The target is a bacterial DUF433 domain-containing protein, possibly just one domain of it. Its binding site combines a helical face, where acidic residues surround alanines and leucines, with loops near the N-terminus.

Target sequence: MKVRKRTELGQYIVADPDICHGQLTFKGTRIMVKSVLYYVAKDKDWDWIAQEYDGSVKREAIAEAVALANDALLEKMGEQRRAA

The starting binder is a nanobody: QVQLQESGGGLVQPGGSLRLSCAASGSDIINKLVGWYRQAPGKQREPVAISFSSGLTSYAEPVKGRFTISRDNAQNKVYLQMNSLKPEDTAVYYCWLYRFTLAEASWGQGTQVTVSS

Backbone model:
């Protein structure tokens, strides 16, 4: 999926074609959402995750990333049911 | 094609309230990212309130506690209740829907909100 222009997907998350090849990142950083979600999946404390990035990723941003991932999954599953 | 139609904007005095409504057609809003953005004259469009399918809502700091986003999936509508309005809330407010499968945002035409004495 290629992002052709900067798209904000919340208060904290952006897809910017000039940053990390358009992958989802936290606004004002080059920190990828997938890296933070990996730590969430490894059961890391969210305050630990924020400290790992020098406070650049707040707890609210982590919550937004999780919610965004859930929405993307649900949309994909809904598309598969309708197409079937 | 997804079409978004806003309504409910207008002129209101400071401290007043408005309720914005957005009717979606061409796509349901179920399991999709929906929200409200605004653009003041000479400024970039900015996110105001985002509603996630999970029930999480995300608000811009200047509007926390004053604005409430909600959705009605059955009627395919998104709302923004704006209370305690301030002159700095003056902007065109845009309904927004994002589809991950297309990596595309859909925008309404916008509704003007003006907060002035």
């Amino acid at each position: 999926m290629k992002v052709r222009k900067r798209t904000e997907l919340g208060q904290y998350i952006v897809a910017d074609p000039d940053i990390c090849h358009g992958q989802l990142t936290f606004k004002g950083t080059r920190i990828m959402v997938k890296s933070v979600l990996y730590y969430v999946a490894k059961d890391k404390d969210w305050d630990w995750i924020a400290q790992e990035y020098d406070g650049s990723v707040k707890r609210e941003a982590i919550a937004e990333a999780v919610a965004l991932a859930n929405d993307a999954l649900l949309e994909k599953m809904g598309e598969q049911r309708r197409a079937a | 094609q997804v079409q978004l139609q806003e309504s409910g904007g207008g002129l209101v005095q400071p401290g007043g309230s408005l309720r914005l409504s957005c009717a979606a057609s061409g796509s349901d809003i179920i399991n999709k990212l929906v929200g409200w953005y605004r653009q003041a004259p000479g400024k970039q469009r900015e996110p105001v309130a985002i509603s996630f399918s999970s029930g999480l809502t995300s608000y811009a700091e200047p509007v926390k506690g004053r604005f409430t986003i909600s959705r009605d999936n059955a009627q395919n509508k998104v709302y923004l209740q704006m209370n305690s309005l301030k002159p700095e809330d003056t902007a065109v407010y845009y309904c927004w829907l994002y589809r991950f499968t297309l990596a595309e945002a859909s925008w309404g035409q916008g509704t003007q909100v003006t907060v002035s004495s």

All structures here are models, and every binding outcome is predicted from them rather than measured. Numbering is sequential along each chain, with no antibody scheme.

The starting nanobody sets F52 of CDR2 and F100 of CDR3 against the target's helix around L68 and D71, while its W96 and Y98 meet the target's loop at L9. Edits are always made to the best binder so far, called the template.

The first design makes D28->I in CDR1, replacing an aspartate that forms a salt bridge with target R82. The ranking hardly moves, so the template stays. The isoleucine finds no lasting partner, while binder T101 gains a hydrogen bond to target E79. The salt bridge appears dispensable.

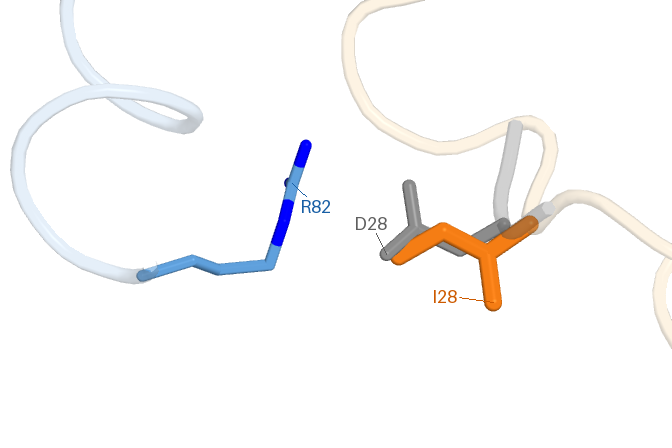
D28->I beside target R82, with the old side chain gray, the new one orange and the target blue. Dashes in these pictures mark polar contacts in a single prediction; the description keeps to bonds found in a majority of the models.

Y98->F removes the hydroxyl from a CDR3 ring that rests on target T7 and L9. The calculation favors this design, and it becomes the template. The phenylalanine keeps those contacts and adds target M1 and V3, while binder F100 reaches M1 and binder A103 reaches V3. A wholly nonpolar ring probably lets the target's hydrophobic N-terminal residues settle against CDR3.

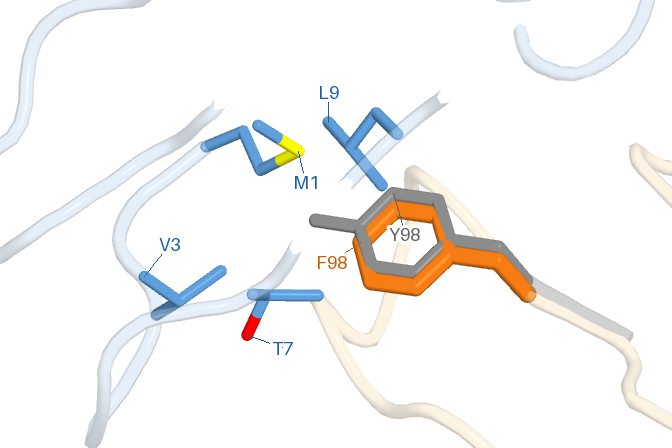
Y98->F among target M1, V3, T7 and L9.

Next is T101->S. This CDR3 threonine lies against target E75 and E79, hydrogen bonding to E75 through both backbone and side chain. The design ranks level with the template and is not kept. Serine preserves the bonds to E75 and adds one to E79 but gives up the packing, apparently an even trade.

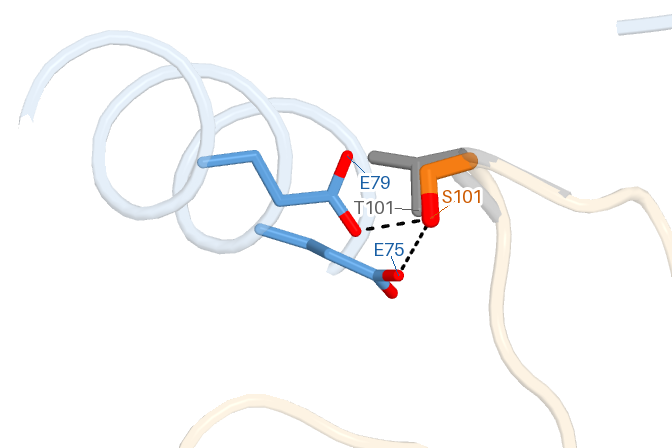
T101->S with target E75 and E79.

L33->I + F52->L alters a CDR1 leucine touching target L9 and the CDR2 ring that spans target E64, A67, L68 and D71. The pair ranks lower. Binder I33 touches both L9 and L68, but L52 reaches only A67 and L68, and nearby contacts rearrange. Reduced coverage of the helix is a plausible cause, though neither edit is tested alone.

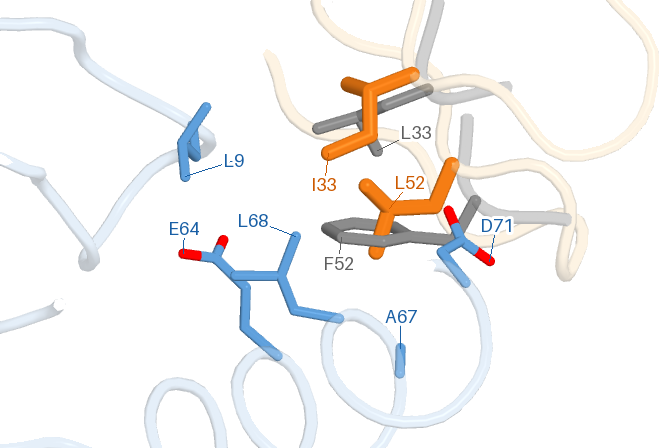
L33->I + F52->L with target L9, E64, A67, L68 and D71.

F52->L + S58->H replaces the same ring along with a CDR2 serine that hydrogen bonds to target E64 and, through a backbone contact, to Q11. This design is strongly disfavored by the calculation. The model cannot place the binder reliably, so there are no new contacts to read. A bulky histidine in place of a small bonding residue may compound the loss of the ring.

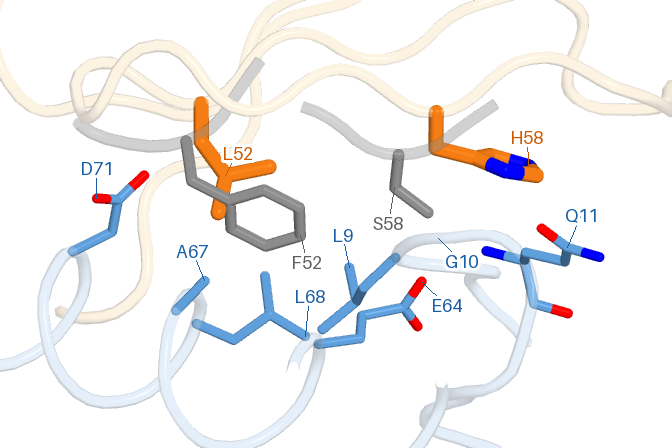
F52->L + S58->H near target L9 to Q11, E64, A67, L68 and D71.

In F52->Y + L56->F + F100->I, the ring at 52 changes together with a leucine touching target A67 and a phenylalanine contacting target M1, L68, D71, A72 and E75. The result is essentially a tie, and the template stands. Binder Y52 keeps its packing and hydrogen bonds to target E64 and the L9 backbone, while F56 spreads over A63, E64 and A67. Binder I100 loses the packing against M1 and E75. Gains in CDR2 may be offsetting losses in CDR3 and along the target's loop.

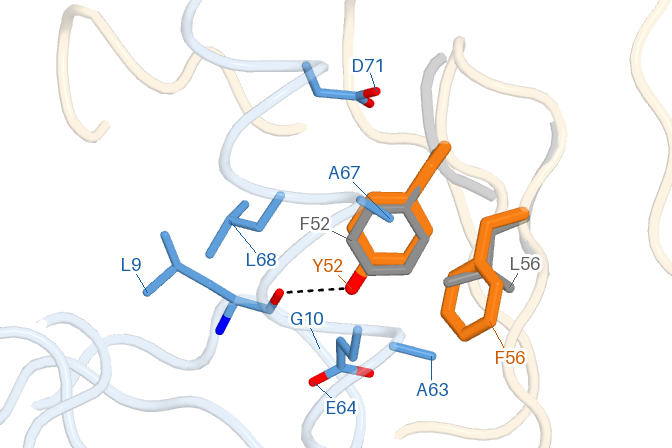
F52->Y + L56->F with target L9, G10, A63, E64, A67, L68 and D71.

F52->W + F100->P changes both phenylalanines that flank target L68 and D71. The calculation disfavors it. Tryptophan covers the same residues as the old ring, whereas proline touches only target A72 and loses the backbone hydrogen bond to E75. Proline is the likelier culprit, since it is small and has no amide hydrogen to donate.

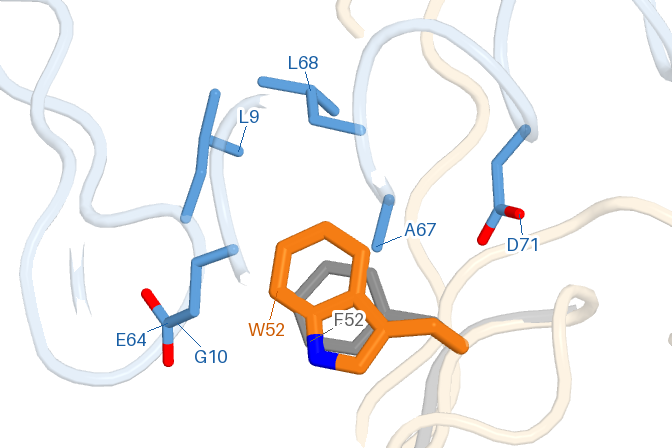
F52->W with target L9, G10, E64, A67, L68 and D71.

S53->R + S54->D + F98->Y puts charges on two CDR2 serines that make backbone hydrogen bonds to target D71, and restores the hydroxyl on the ring beside target M1, V3, T7 and L9. The design ranks far lower, with no dependable binding geometry. Tyrosine has already proved less favored at 98, and an aspartate next to target D71 probably adds repulsion.

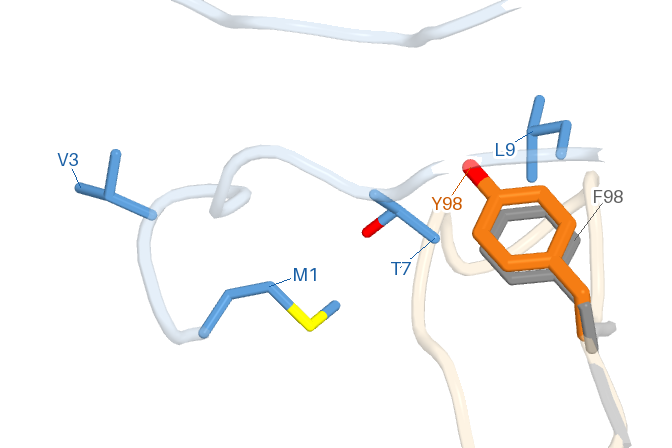
F98->Y with target M1, V3, T7 and L9.

Y59->S + F98->E + A103->N replaces a tyrosine that grazes target Q11, the same ring at 98, and an alanine against target M1 and V3. It falls far below the template, and no convincing complex emerges. Putting a charge and an amide against a largely hydrophobic patch is the likely problem, though the edits cannot be separated.

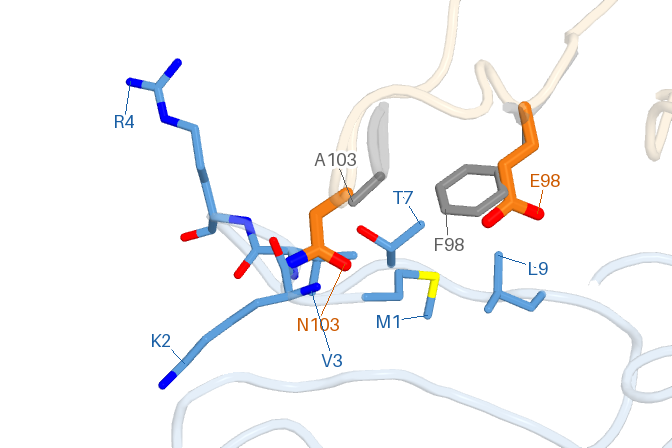
F98->E + A103->N, overlaid on the template's pose, with target M1 to R4, T7 and L9.

Y59->W alone enlarges the CDR2 residue at the edge of target Q11. The calculation has no real preference, and the template is unchanged. Tryptophan also only brushes Q11, with small shifts in neighboring contacts, which suggests a peripheral position.

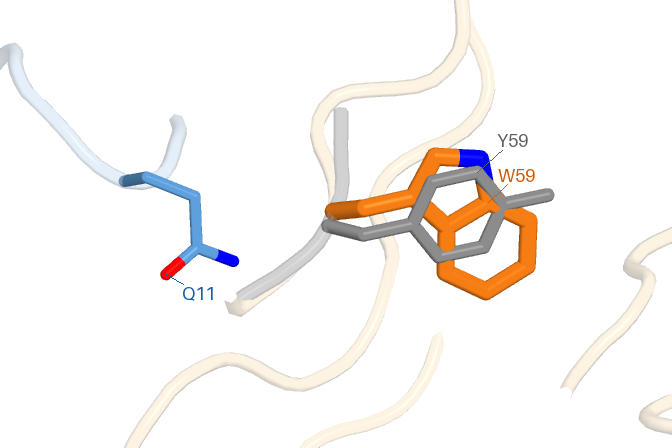
Y59->W beside target Q11.

K32->S + T57->I + T101->S changes a CDR1 lysine close to target R82, a CDR2 threonine with no stable contact, and the threonine on target E75 and E79. This design ranks higher, and all three edits enter the template. Binder S32 and I57 make no persistent contact, S101 bonds to E75 and E79, and framework Y37 shifts its hydrogen bond from the backbone of target E8 to the side chain. Since T101->S was neutral alone, relief of repulsion from R82 is an attractive explanation, but I57 may also contribute.

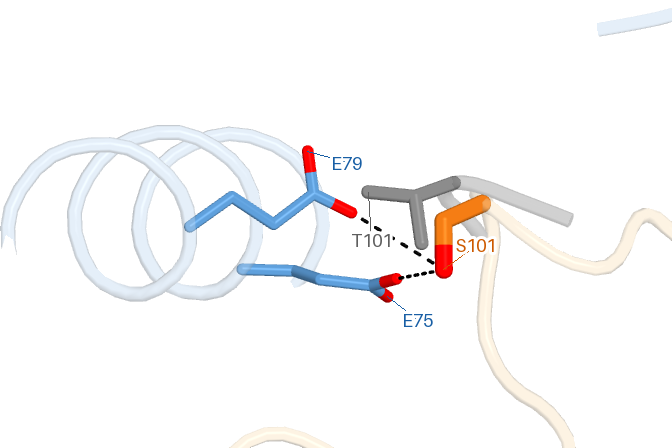
T101->S facing target E75 and E79.

F100->R puts a positive charge in place of the ring lying across target M1, L68, D71, A72 and E75. The calculation disfavors it heavily. Arginine retains M1, A72 and E75, including the backbone hydrogen bond, but loses L68 and D71. Despite the surrounding acids, this spot seems to need nonpolar packing, which the earlier isoleucine preserved and proline largely lost.

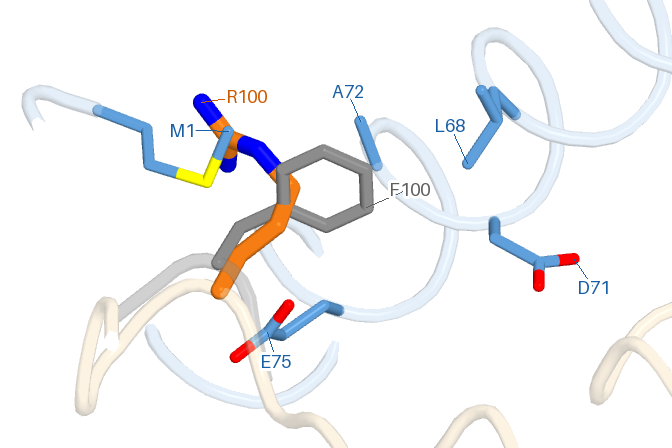
F100->R with target M1, L68, D71, A72 and E75.

S54->D + S58->N + S101->F replaces three serines, which hydrogen bond respectively to target D71, to Q11 and E64, and to E75 and E79. The design ranks much lower, and its placement on the target is uncertain. Aspartate again faces an acid and phenylalanine cannot replace a hydroxyl's bonds, so either could be responsible, as could the larger residue at 58.

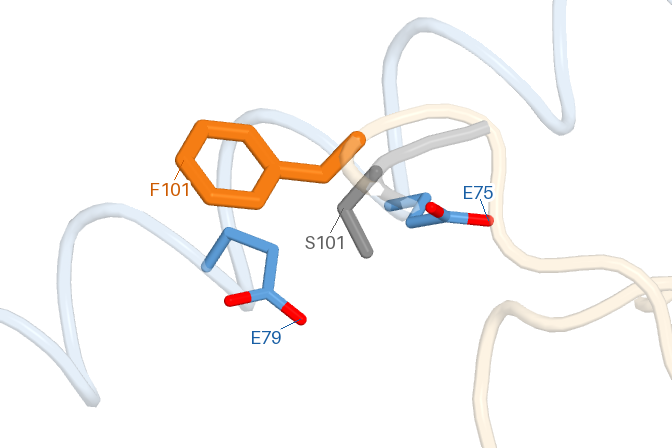
S101->F with target E75 and E79.

N31->R + Y59->Q + S101->H changes a CDR1 asparagine that skims target L74, E75, G78 and R82, the tyrosine near target Q11, and the serine bonded to E75 and E79. It ranks below the template. The arginine touches G78 but sits near the positive target R81 and R82. Histidine holds E75 without bonding to E79, and glutamine remains marginal. Repulsion from the target's arginines would fit the earlier result at 32, although the lost bond may matter too.

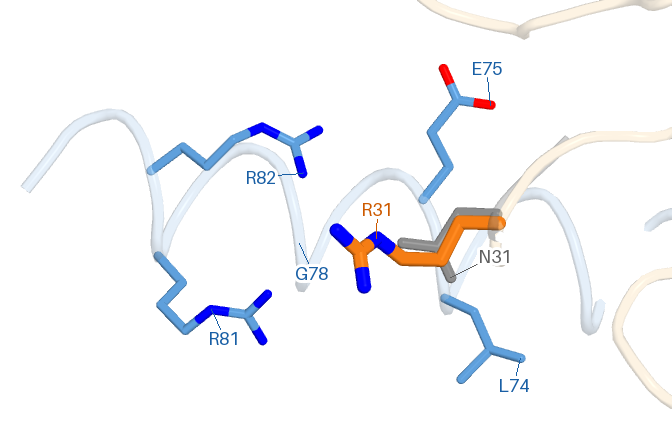
N31->R with target L74, E75, G78, R81 and R82.

S54->T adds a methyl group to a serine that touches target N70 and bonds to D71 through both backbone and side chain. The edit is disfavored. Threonine keeps the N70 contact and the backbone bond but loses the side-chain bond, perhaps because branching turns its hydroxyl away from the carboxylate.

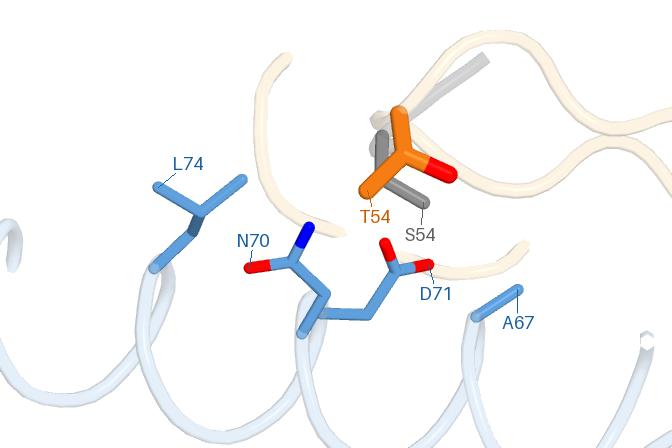
S54->T with target A67, N70, D71 and L74.

L33->P + Y59->W replaces the leucine now resting on target L68 and D71 and the tyrosine bordering target Q11. The calculation favors the pair, which is carried forward. Proline touches only D71, tryptophan lightly meets target Q11 and Y12, and binder N31 regains packing on target L74. Binder S54, however, loses its N70 contact and its backbone bond to D71. The contacts do not explain the gain. As Y59->W was neutral on an earlier template, proline may be helping by stiffening CDR1.

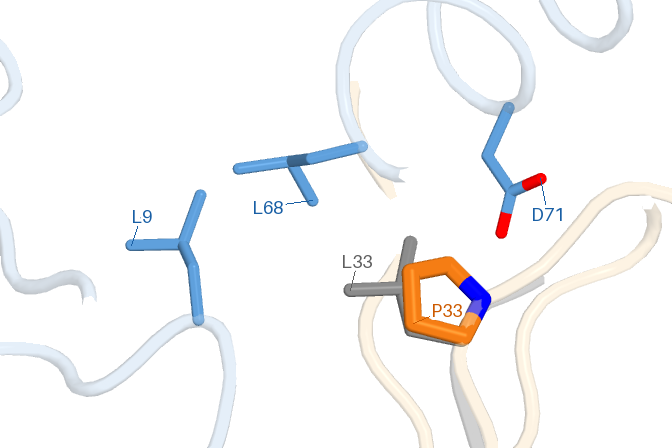
L33->P with target L9, L68 and D71.

This last design is the best overall, carrying K32->S + L33->P + T57->I + Y59->W + Y98->F + T101->S. It ranks far higher than the starting nanobody, and its interface is predicted with confidence.

Final sequence: QVQLQESGGGLVQPGGSLRLSCAASGSDIINSPVGWYRQAPGKQREPVAISFSSGLISWAEPVKGRFTISRDNAQNKVYLQMNSLKPEDTAVYYCWLFRFSLAEASWGQGTQVTVSS

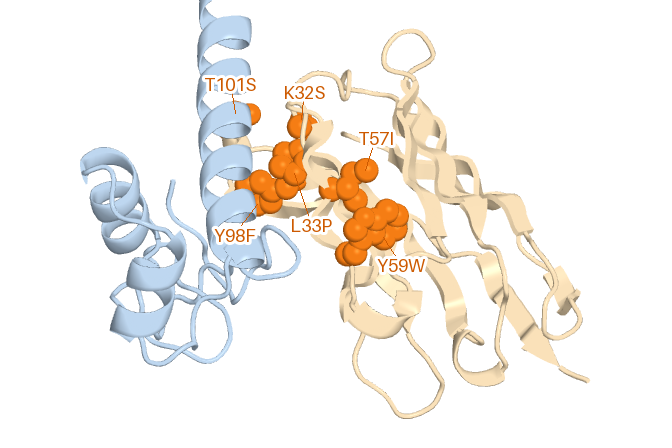
The whole final complex, with the target pale blue, the binder pale orange and side chains that differ from the start as orange spheres.

Against this target, the predictions favor hydrophobic anchors bordered by small hydrogen-bonding residues. Binder position 98 does best with phenylalanine against the target's N-terminal patch, alongside W96 on target L9. Position 100 needs a sizeable nonpolar side chain over target L68, D71 and A72, with a backbone able to bond to E75. Position 52 suits an aromatic ring broad enough to span target E64 to D71. Around these, serines at binder positions 53, 54, 58 and 101 suit the target's acidic helix, with threonine about as good at 101 but not at 54.

In CDR1, the predictions lean toward neutral residues at 31 and 32 and accept proline at 33, while 28 and 59 appear more forgiving. The clearest thing to avoid is arginine at 100. Designs with combined edits also argue against proline at 100, leucine at 52, polar residues at 98 and 103, bulky replacements for the interface serines, an acid facing target D71, and positive charge near target R81 and R82.